User: The target is a helix-turn-helix transcriptional regulator from Prevotellaceae.

Target sequence: MSDEDWKELADTVEKTIPNFIPRLKNKLNDKDYQICLLIRLGFTTSLIARLLGLSDAAISKSRKTMLKKLCGKIGKPKDFDKYVLQIQ

Starting minibinder: MSKKEKKKEKEKEKEQKRAELWLFLLKLLIKEVDEEKDKKRLKKLKEILEEMKEDFKELVKKYPDKLDDKLIEKFQKIVKKALEKIDKKLN

Folding the sequences together gives this model.
């Protein structure tokens, strides 16, 4: 997906889930932002890995890192998914 | 409406919105299929679309009566059409 496609998706997500993009703004690099966006949409880690051309291990590491960056917690990758999926 | 019914209605709306975003992403991937000429990249797009198709089926099973039937039919039709386009381009 091109940078323009990612922007179109993010714009559509913001219209649909208005509090999501503001919570991520200026906190994540592009890769982590894309992973976070796809987690919010409910994709499996397998599909996310395939879409982004990343390993399952890289995605698990990113989820733990984002949990610390966004929530101030040390935990499991699934704990980050729970946080992300609750954002309305 | 009871408290339980209000919670079910909100969950239905949440899952419907998520499925609509899946449909939007599917439409972006179809644009990639239409523009892509490299067979190696088309095979990768085919793998993505096949997995997305199967994952959407699991979403429908997990949330019975949460998704609009028209949305389900539209997603399934569009992903099928996208996979057929890839197969034609690979031949």
């Amino acid at each position: 997906m091109s940078d323009e496609d990612w922007k179109e998706l993010a714009d559509t997500v913001e219209k649909t889930i208005p509090n999501f993009i503001p919570r991520l703004k200026n906190k994540l690099n592009d890769k982590d932002y894309q992973i976070c966006l796809l987690i919010r949409l409910g994709f499996t880690t397998s599909l996310i890995a395939r879409l982004l051309g990343l390993s399952d291990a890289a995605i698990s590491k990113s989820r733990k890192t984002m949990l610390k960056k966004l929530c101030g917690k040390i935990g499991k990758p699934k704990d980050f998914d729970k946080y992300v999926l609750q954002i309305q | 409406m009871s408290k339980k019914e209000k919670k079910k209605e909100k969950e239905k709306e949440k899952e419907q919105k998520r499925a609509e975003l899946w449909l939007f992403l599917l439409k972006l991937l179809i644009k990639e299929v239409d523009e892509e000429k490299d067979k190696k990249r088309l095979k990768k797009l085919k793998e993505i679309l096949e997995e997305m198709k199967e994952d959407f089926k699991e979403l429908v099973k997990k949330y019975p009566d949460k998704l609009d039937d028209k949305l389900i039919e539209k997603f399934q039709k569009i992903v099928k059409k996208a996979l057929e386009k890839i197969d034609k381009k690979l031949n």

Reply: All structures and effects described here are computed predictions, and none rests on measurement.

User: What does Ile48→Asp do to the binder?

Reply: It is predicted to bind far worse. Ile48, on the binder's second helix, packs against the target's Arg50 and Leu51, whereas the mutant has no reliable bound arrangement. Aspartate might seem a good partner for arginine, but this spot probably needs a nonpolar side chain against the leucine and the arginine's stem.

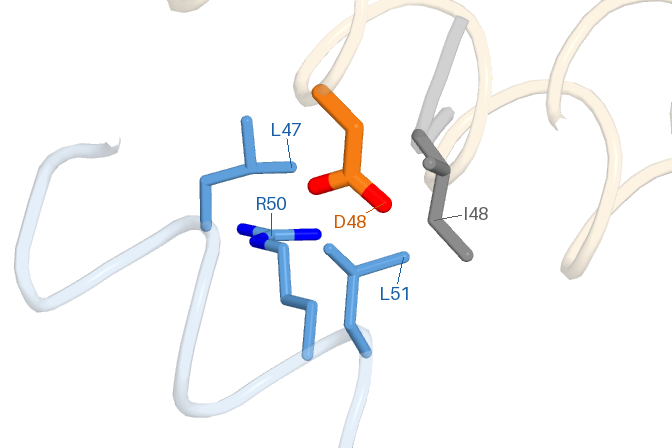
Ile48→Asp beside target Leu47, Arg50 and Leu51, with the old side chain gray, the new one orange and target residues blue. Dashes in these pictures mark polar contacts in a single prediction; the text goes by what most predictions agree on, which may be fewer bonds.

User: What about Leu21→Lys + Met52→Ser?

Reply: This pair is expected to reduce affinity sharply, and its position on the target becomes uncertain. Leu21, on the first helix, nestles among target Thr12, Val13, Thr16, Ile17 and Leu41, while Met52, on the second, touches target Leu47. Burying a charge and shortening a nonpolar side chain could both be costly, so neither mutation can be singled out.

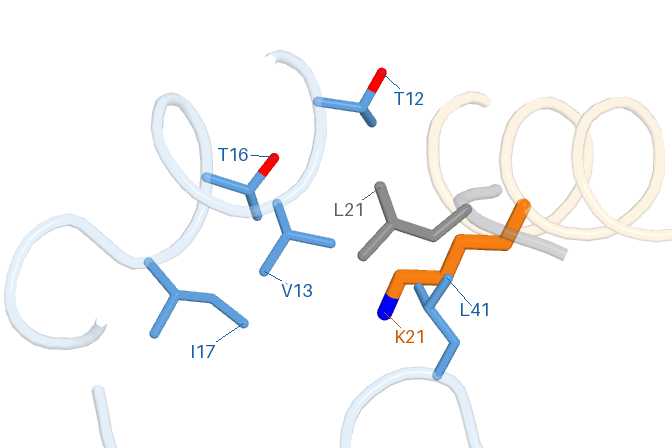
Leu21→Lys among target Thr12, Val13, Thr16, Ile17 and Leu41.

User: How does Lys14→Arg compare?

Reply: It is about level by the score, so the parent sequence stays. Lys14, on the first helix, hydrogen-bonds to the backbone of target Leu85, while arginine only grazes target Gln88. Binder Trp22 also loses its packing against target Leu41. Neither lost contact appears essential.

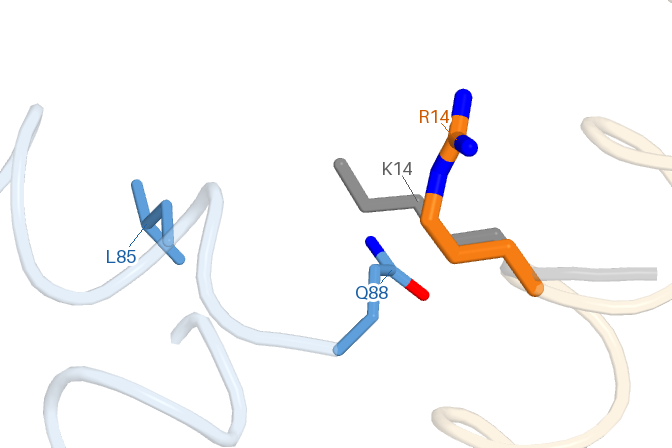
Lys14→Arg near target Leu85 and Gln88.

User: And Met52→Leu?

Reply: This mutant is predicted to bind better and becomes the parent sequence. Leucine keeps methionine's contact with target Leu47 and adds target Phe43. Binder Leu29 now reaches target Leu51, although binder Leu21 loses Ile17 and Trp22 loses its packing on Leu41. The branched, less flexible side chain may fit this hydrophobic patch more snugly.

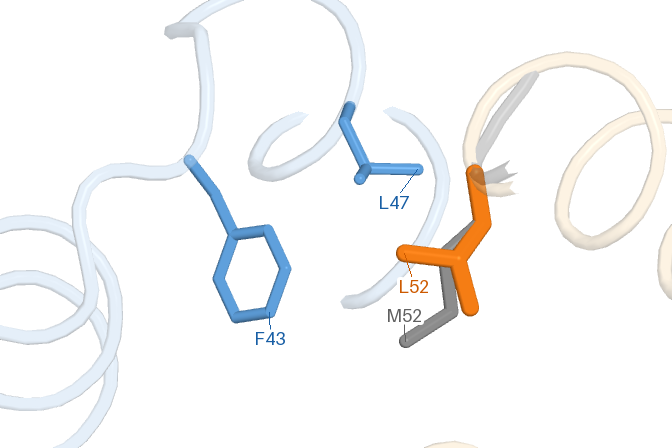
Met52→Leu with target Phe43 and Leu47.

User: What happens with Trp22→His + Glu51→Asp?

Reply: The result is far inferior by the score, with no dependable binding mode. In the parent, Trp22 on the first helix hydrogen-bonds to the backbone of target Leu41 and rests on Phe43. Glu51, on the second, hydrogen-bonds to target Ser46 and the Leu47 backbone and forms a salt bridge with Arg50. Both replacements are shorter and may fall short of these partners, but their effects cannot be separated.

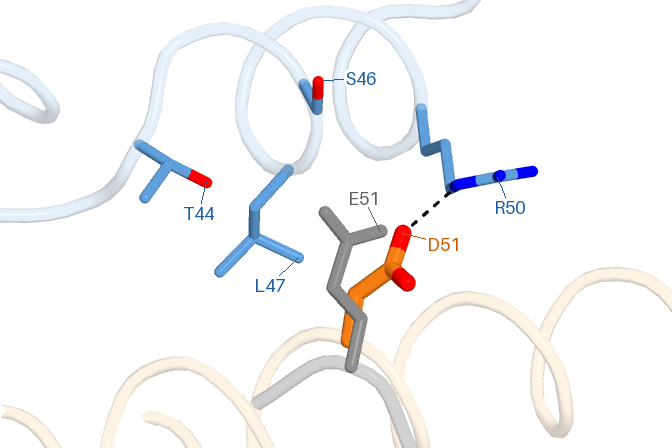
Glu51→Asp near target Thr44, Ser46, Leu47 and Arg50.

User: How about Leu21→Val + Lys31→Met?

Reply: Together they are expected to reduce affinity greatly, leaving the complex poorly defined. Valine may not fill the space Leu21 occupies among target Thr12, Val13, Thr16 and Leu41. Further along the first helix, methionine cannot reproduce Lys31's salt bridge to target Asp5. Either loss could be responsible.

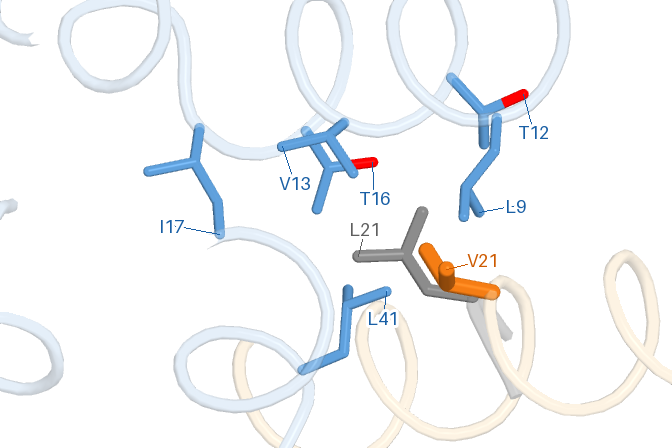
Leu21→Val with target Leu9, Thr12, Val13, Thr16, Ile17 and Leu41.

User: What is the effect of Arg18→Leu + Asp55→Tyr?

Reply: Much worse binding is predicted, and no convincing placement emerges. Arg18, on the first helix, lies against target Leu41, and Asp55, on the second, hydrogen-bonds to target Thr44. Leucine lacks arginine's reach and tyrosine may crowd the threonine's loop, though the pairing leaves the cause open.

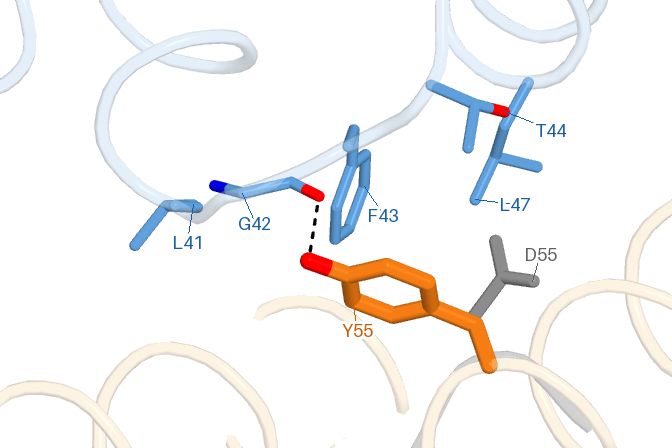
Asp55→Tyr beside target Leu41, Gly42, Phe43, Thr44 and Leu47.

User: And Trp22→Gly?

Reply: It is far inferior by the score, and the binder no longer docks with any certainty. Glycine has no side chain to bond with the target's Leu41 backbone or cover Phe43. Its flexibility may also weaken the first helix.

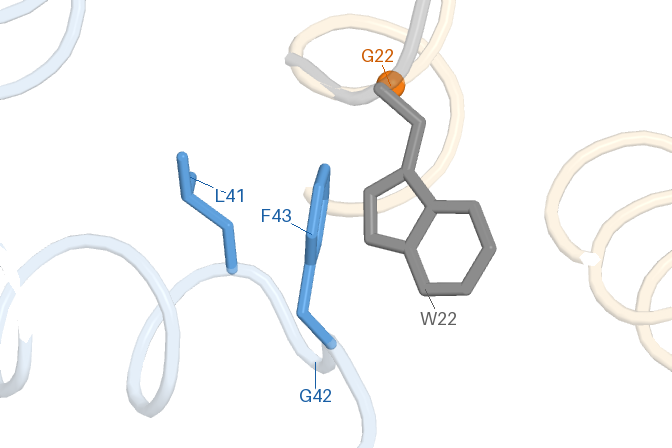
Trp22→Gly beside target Leu41, Gly42 and Phe43.

User: What about Trp22→Phe?

Reply: This mutant is also predicted to bind far worse, with no settled orientation. Phenylalanine could in principle pack on target Phe43, but it lacks the ring NH that tryptophan offers the Leu41 backbone. That suggests the hydrogen bond matters and an aromatic ring alone is insufficient.

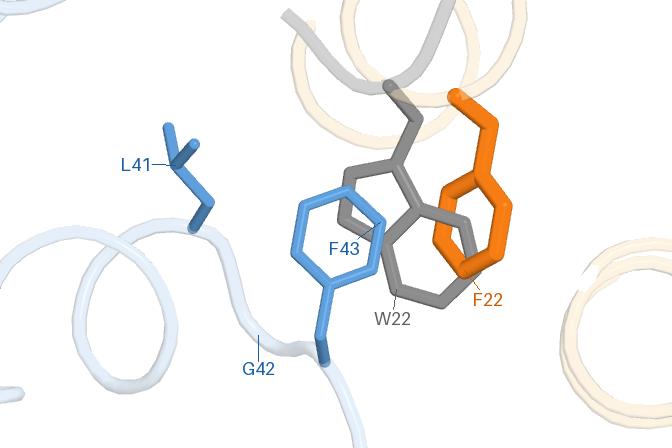
Trp22→Phe next to target Leu41, Gly42 and Phe43.

User: How does Lys14→Glu + Trp22→Gln fare?

Reply: The pair is expected to enhance affinity, and both mutations enter the parent sequence. Lys14 only brushes target Gln88 in the outgoing parent, whereas glutamate hydrogen-bonds to it and forms a salt bridge with target Arg40. Gln22 preserves tryptophan's bond to the Leu41 backbone and its packing on Phe43, which supports the idea that this position needs a donor with enough reach.

Elsewhere, binder Lys17 gains a hydrogen bond to Gln88 and Leu28 meets target Met1, although binder Arg18 comes near the like-charged Arg40. The salt bridge is a plausible source of the gain, but neither mutation is assessed alone.

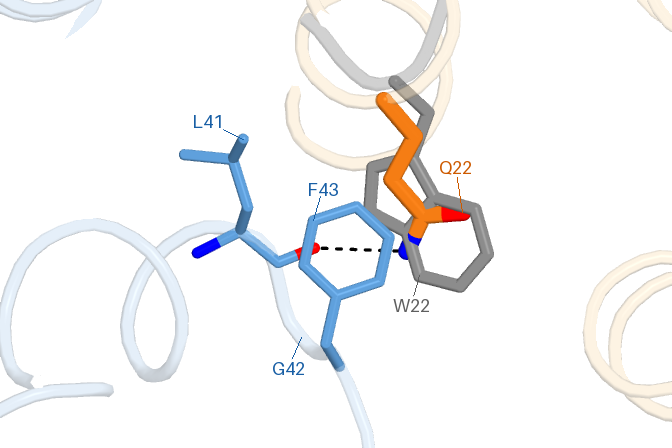
Trp22→Gln with target Leu41, Gly42 and Phe43.

User: What does Ile48→His do?

Reply: By the score it is far inferior, and it yields no trustworthy complex. Isoleucine's packing against target Arg50 and Leu51 seems hard to replace with a flat, polar ring. Together with the aspartate result, this points to a preference for an aliphatic side chain.

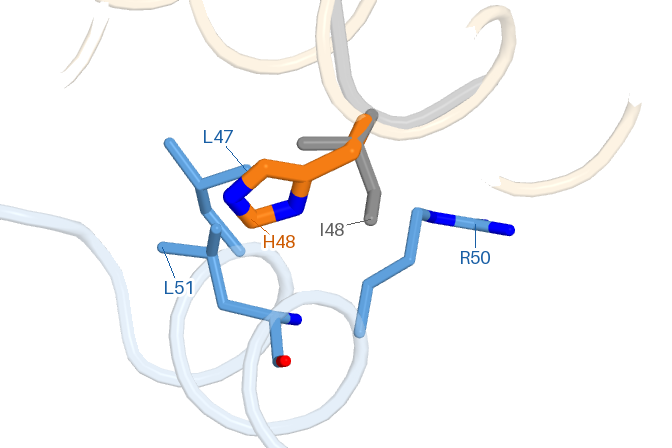
Ile48→His overlaid on the parent's pose, with target Leu47, Arg50 and Leu51.

User: And Leu25→Val?

Reply: It is predicted to bind better, so valine joins the parent sequence. On the first helix, Leu25 touches target Met1 and Phe43, while valine keeps Phe43 and trades Met1 for Leu9. Binder Gln22 adds a hydrogen bond to the target's Gly42 backbone. Target Met1 loses binder Leu28 and Leu29 but gains packing from Glu32, which also nears the like-charged target Asp5. The smaller side chain may let the helix seat more comfortably.

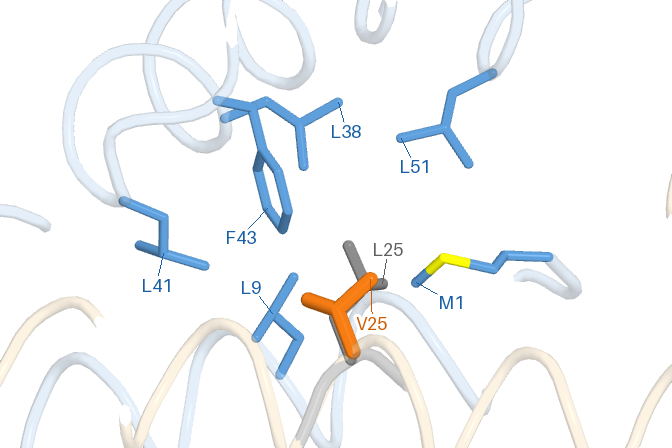
Leu25→Val among target Met1, Leu9, Leu38, Leu41, Phe43 and Leu51.

User: What about Lys44→Glu?

Reply: Predicted affinity is essentially unchanged, and the parent keeps lysine. This second-helix residue only skims target Arg50 and Gly53, and glutamate makes no lasting contact despite the nearby positive charge. Binder Glu47 gains packing on Arg50, while Glu32 loses both its Met1 packing and its unfavorable closeness to Asp5.

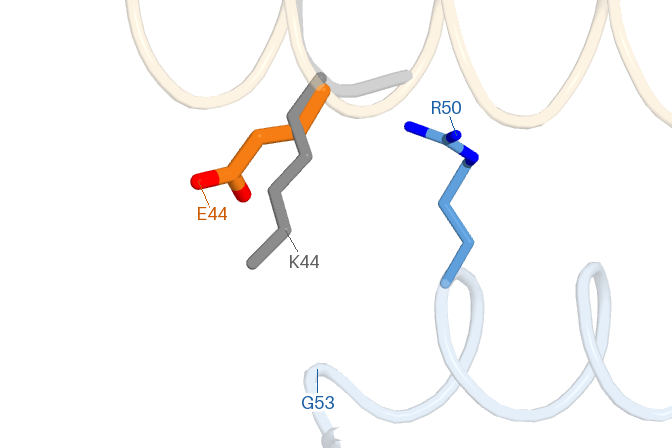
Lys44→Glu near target Arg50 and Gly53.

User: How does Glu20→Asn compare?

Reply: It is comparable by the score and is not carried forward. Although this first-helix position adjoins Leu21, neither side chain engages the target consistently, which probably explains the tolerance.

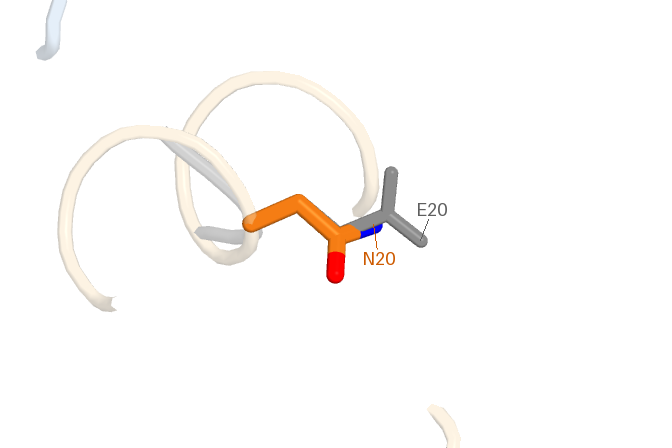
Glu20→Asn, with no target residue close enough to draw.

User: And Lys43→Arg?

Reply: Binding is predicted to stay about the same, so the parent stands. Neither residue makes a persistent target contact from this spot on the second helix. Binder Lys17 is no longer close to the like-charged target Arg40, without evident benefit.

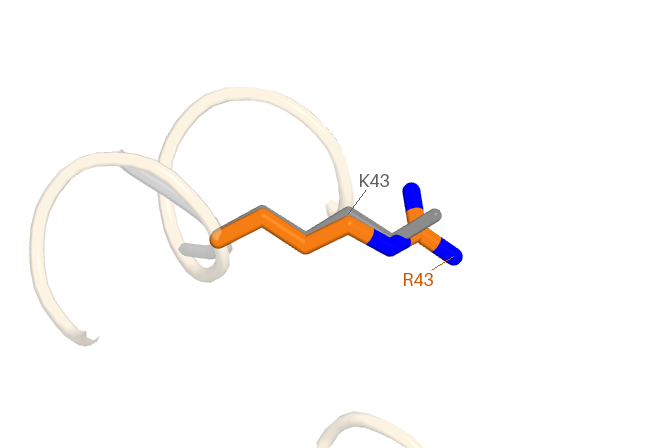
Lys43→Arg, with no target residue near enough to show.

User: What does Glu47→Thr do?

Reply: It is expected to leave affinity much as it is, and glutamate is retained. Glu47, on the second helix, forms a salt bridge with target Arg50, whereas threonine has no steady partner. The bridge seems dispensable, perhaps because binder Glu51 also pairs with that arginine.

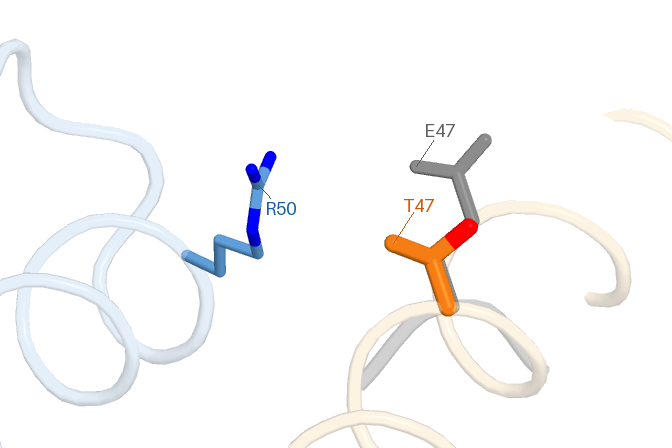
Glu47→Thr beside target Arg50.

User: Which design is best overall?

Reply: The parent carrying Lys14→Glu + Trp22→Gln + Leu25→Val + Met52→Leu is far superior to the start by the score, and its interface is predicted with confidence.

Final sequence: MSKKEKKKEKEKEEEQKRAELQLFVLKLLIKEVDEEKDKKRLKKLKEILEELKEDFKELVKKYPDKLDDKLIEKFQKIVKKALEKIDKKLN

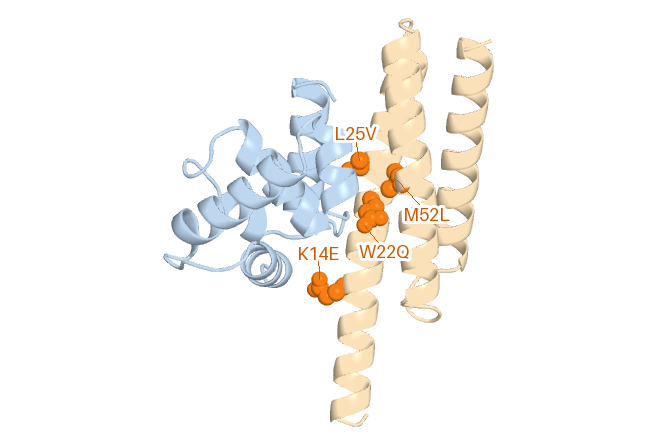
The whole final complex, with the target pale blue, the binder pale orange and side chains that differ from the start as orange spheres.

User: What does this target want from a binder?

Reply: The predictions favor well-fitted aliphatic side chains on both helices: Val25 against target Leu9 and Phe43, Ile48 against Arg50 and Leu51, and Leu52 against Phe43 and Leu47. Binder Leu21 and Phe24 cover the target surface around Thr12. Leu21 looks worth keeping, though it is only ever changed alongside another residue.

At binder position 22, they favor a donor that reaches the target's Leu41 backbone, as glutamine and tryptophan do. The best design also pairs Glu14 with target Arg40 and Gln88, Lys31 with Asp5 and Glu8, Glu51 with Ser46 and Arg50, and Asp55 with Thr44, although their individual contributions remain unresolved.

They argue against aspartate or histidine at 48 and glycine or phenylalanine at 22, and suggest caution about shortening or charging 21. Binder positions 20, 43, 44 and 47 tolerate the substitutions tried but show no predicted gain.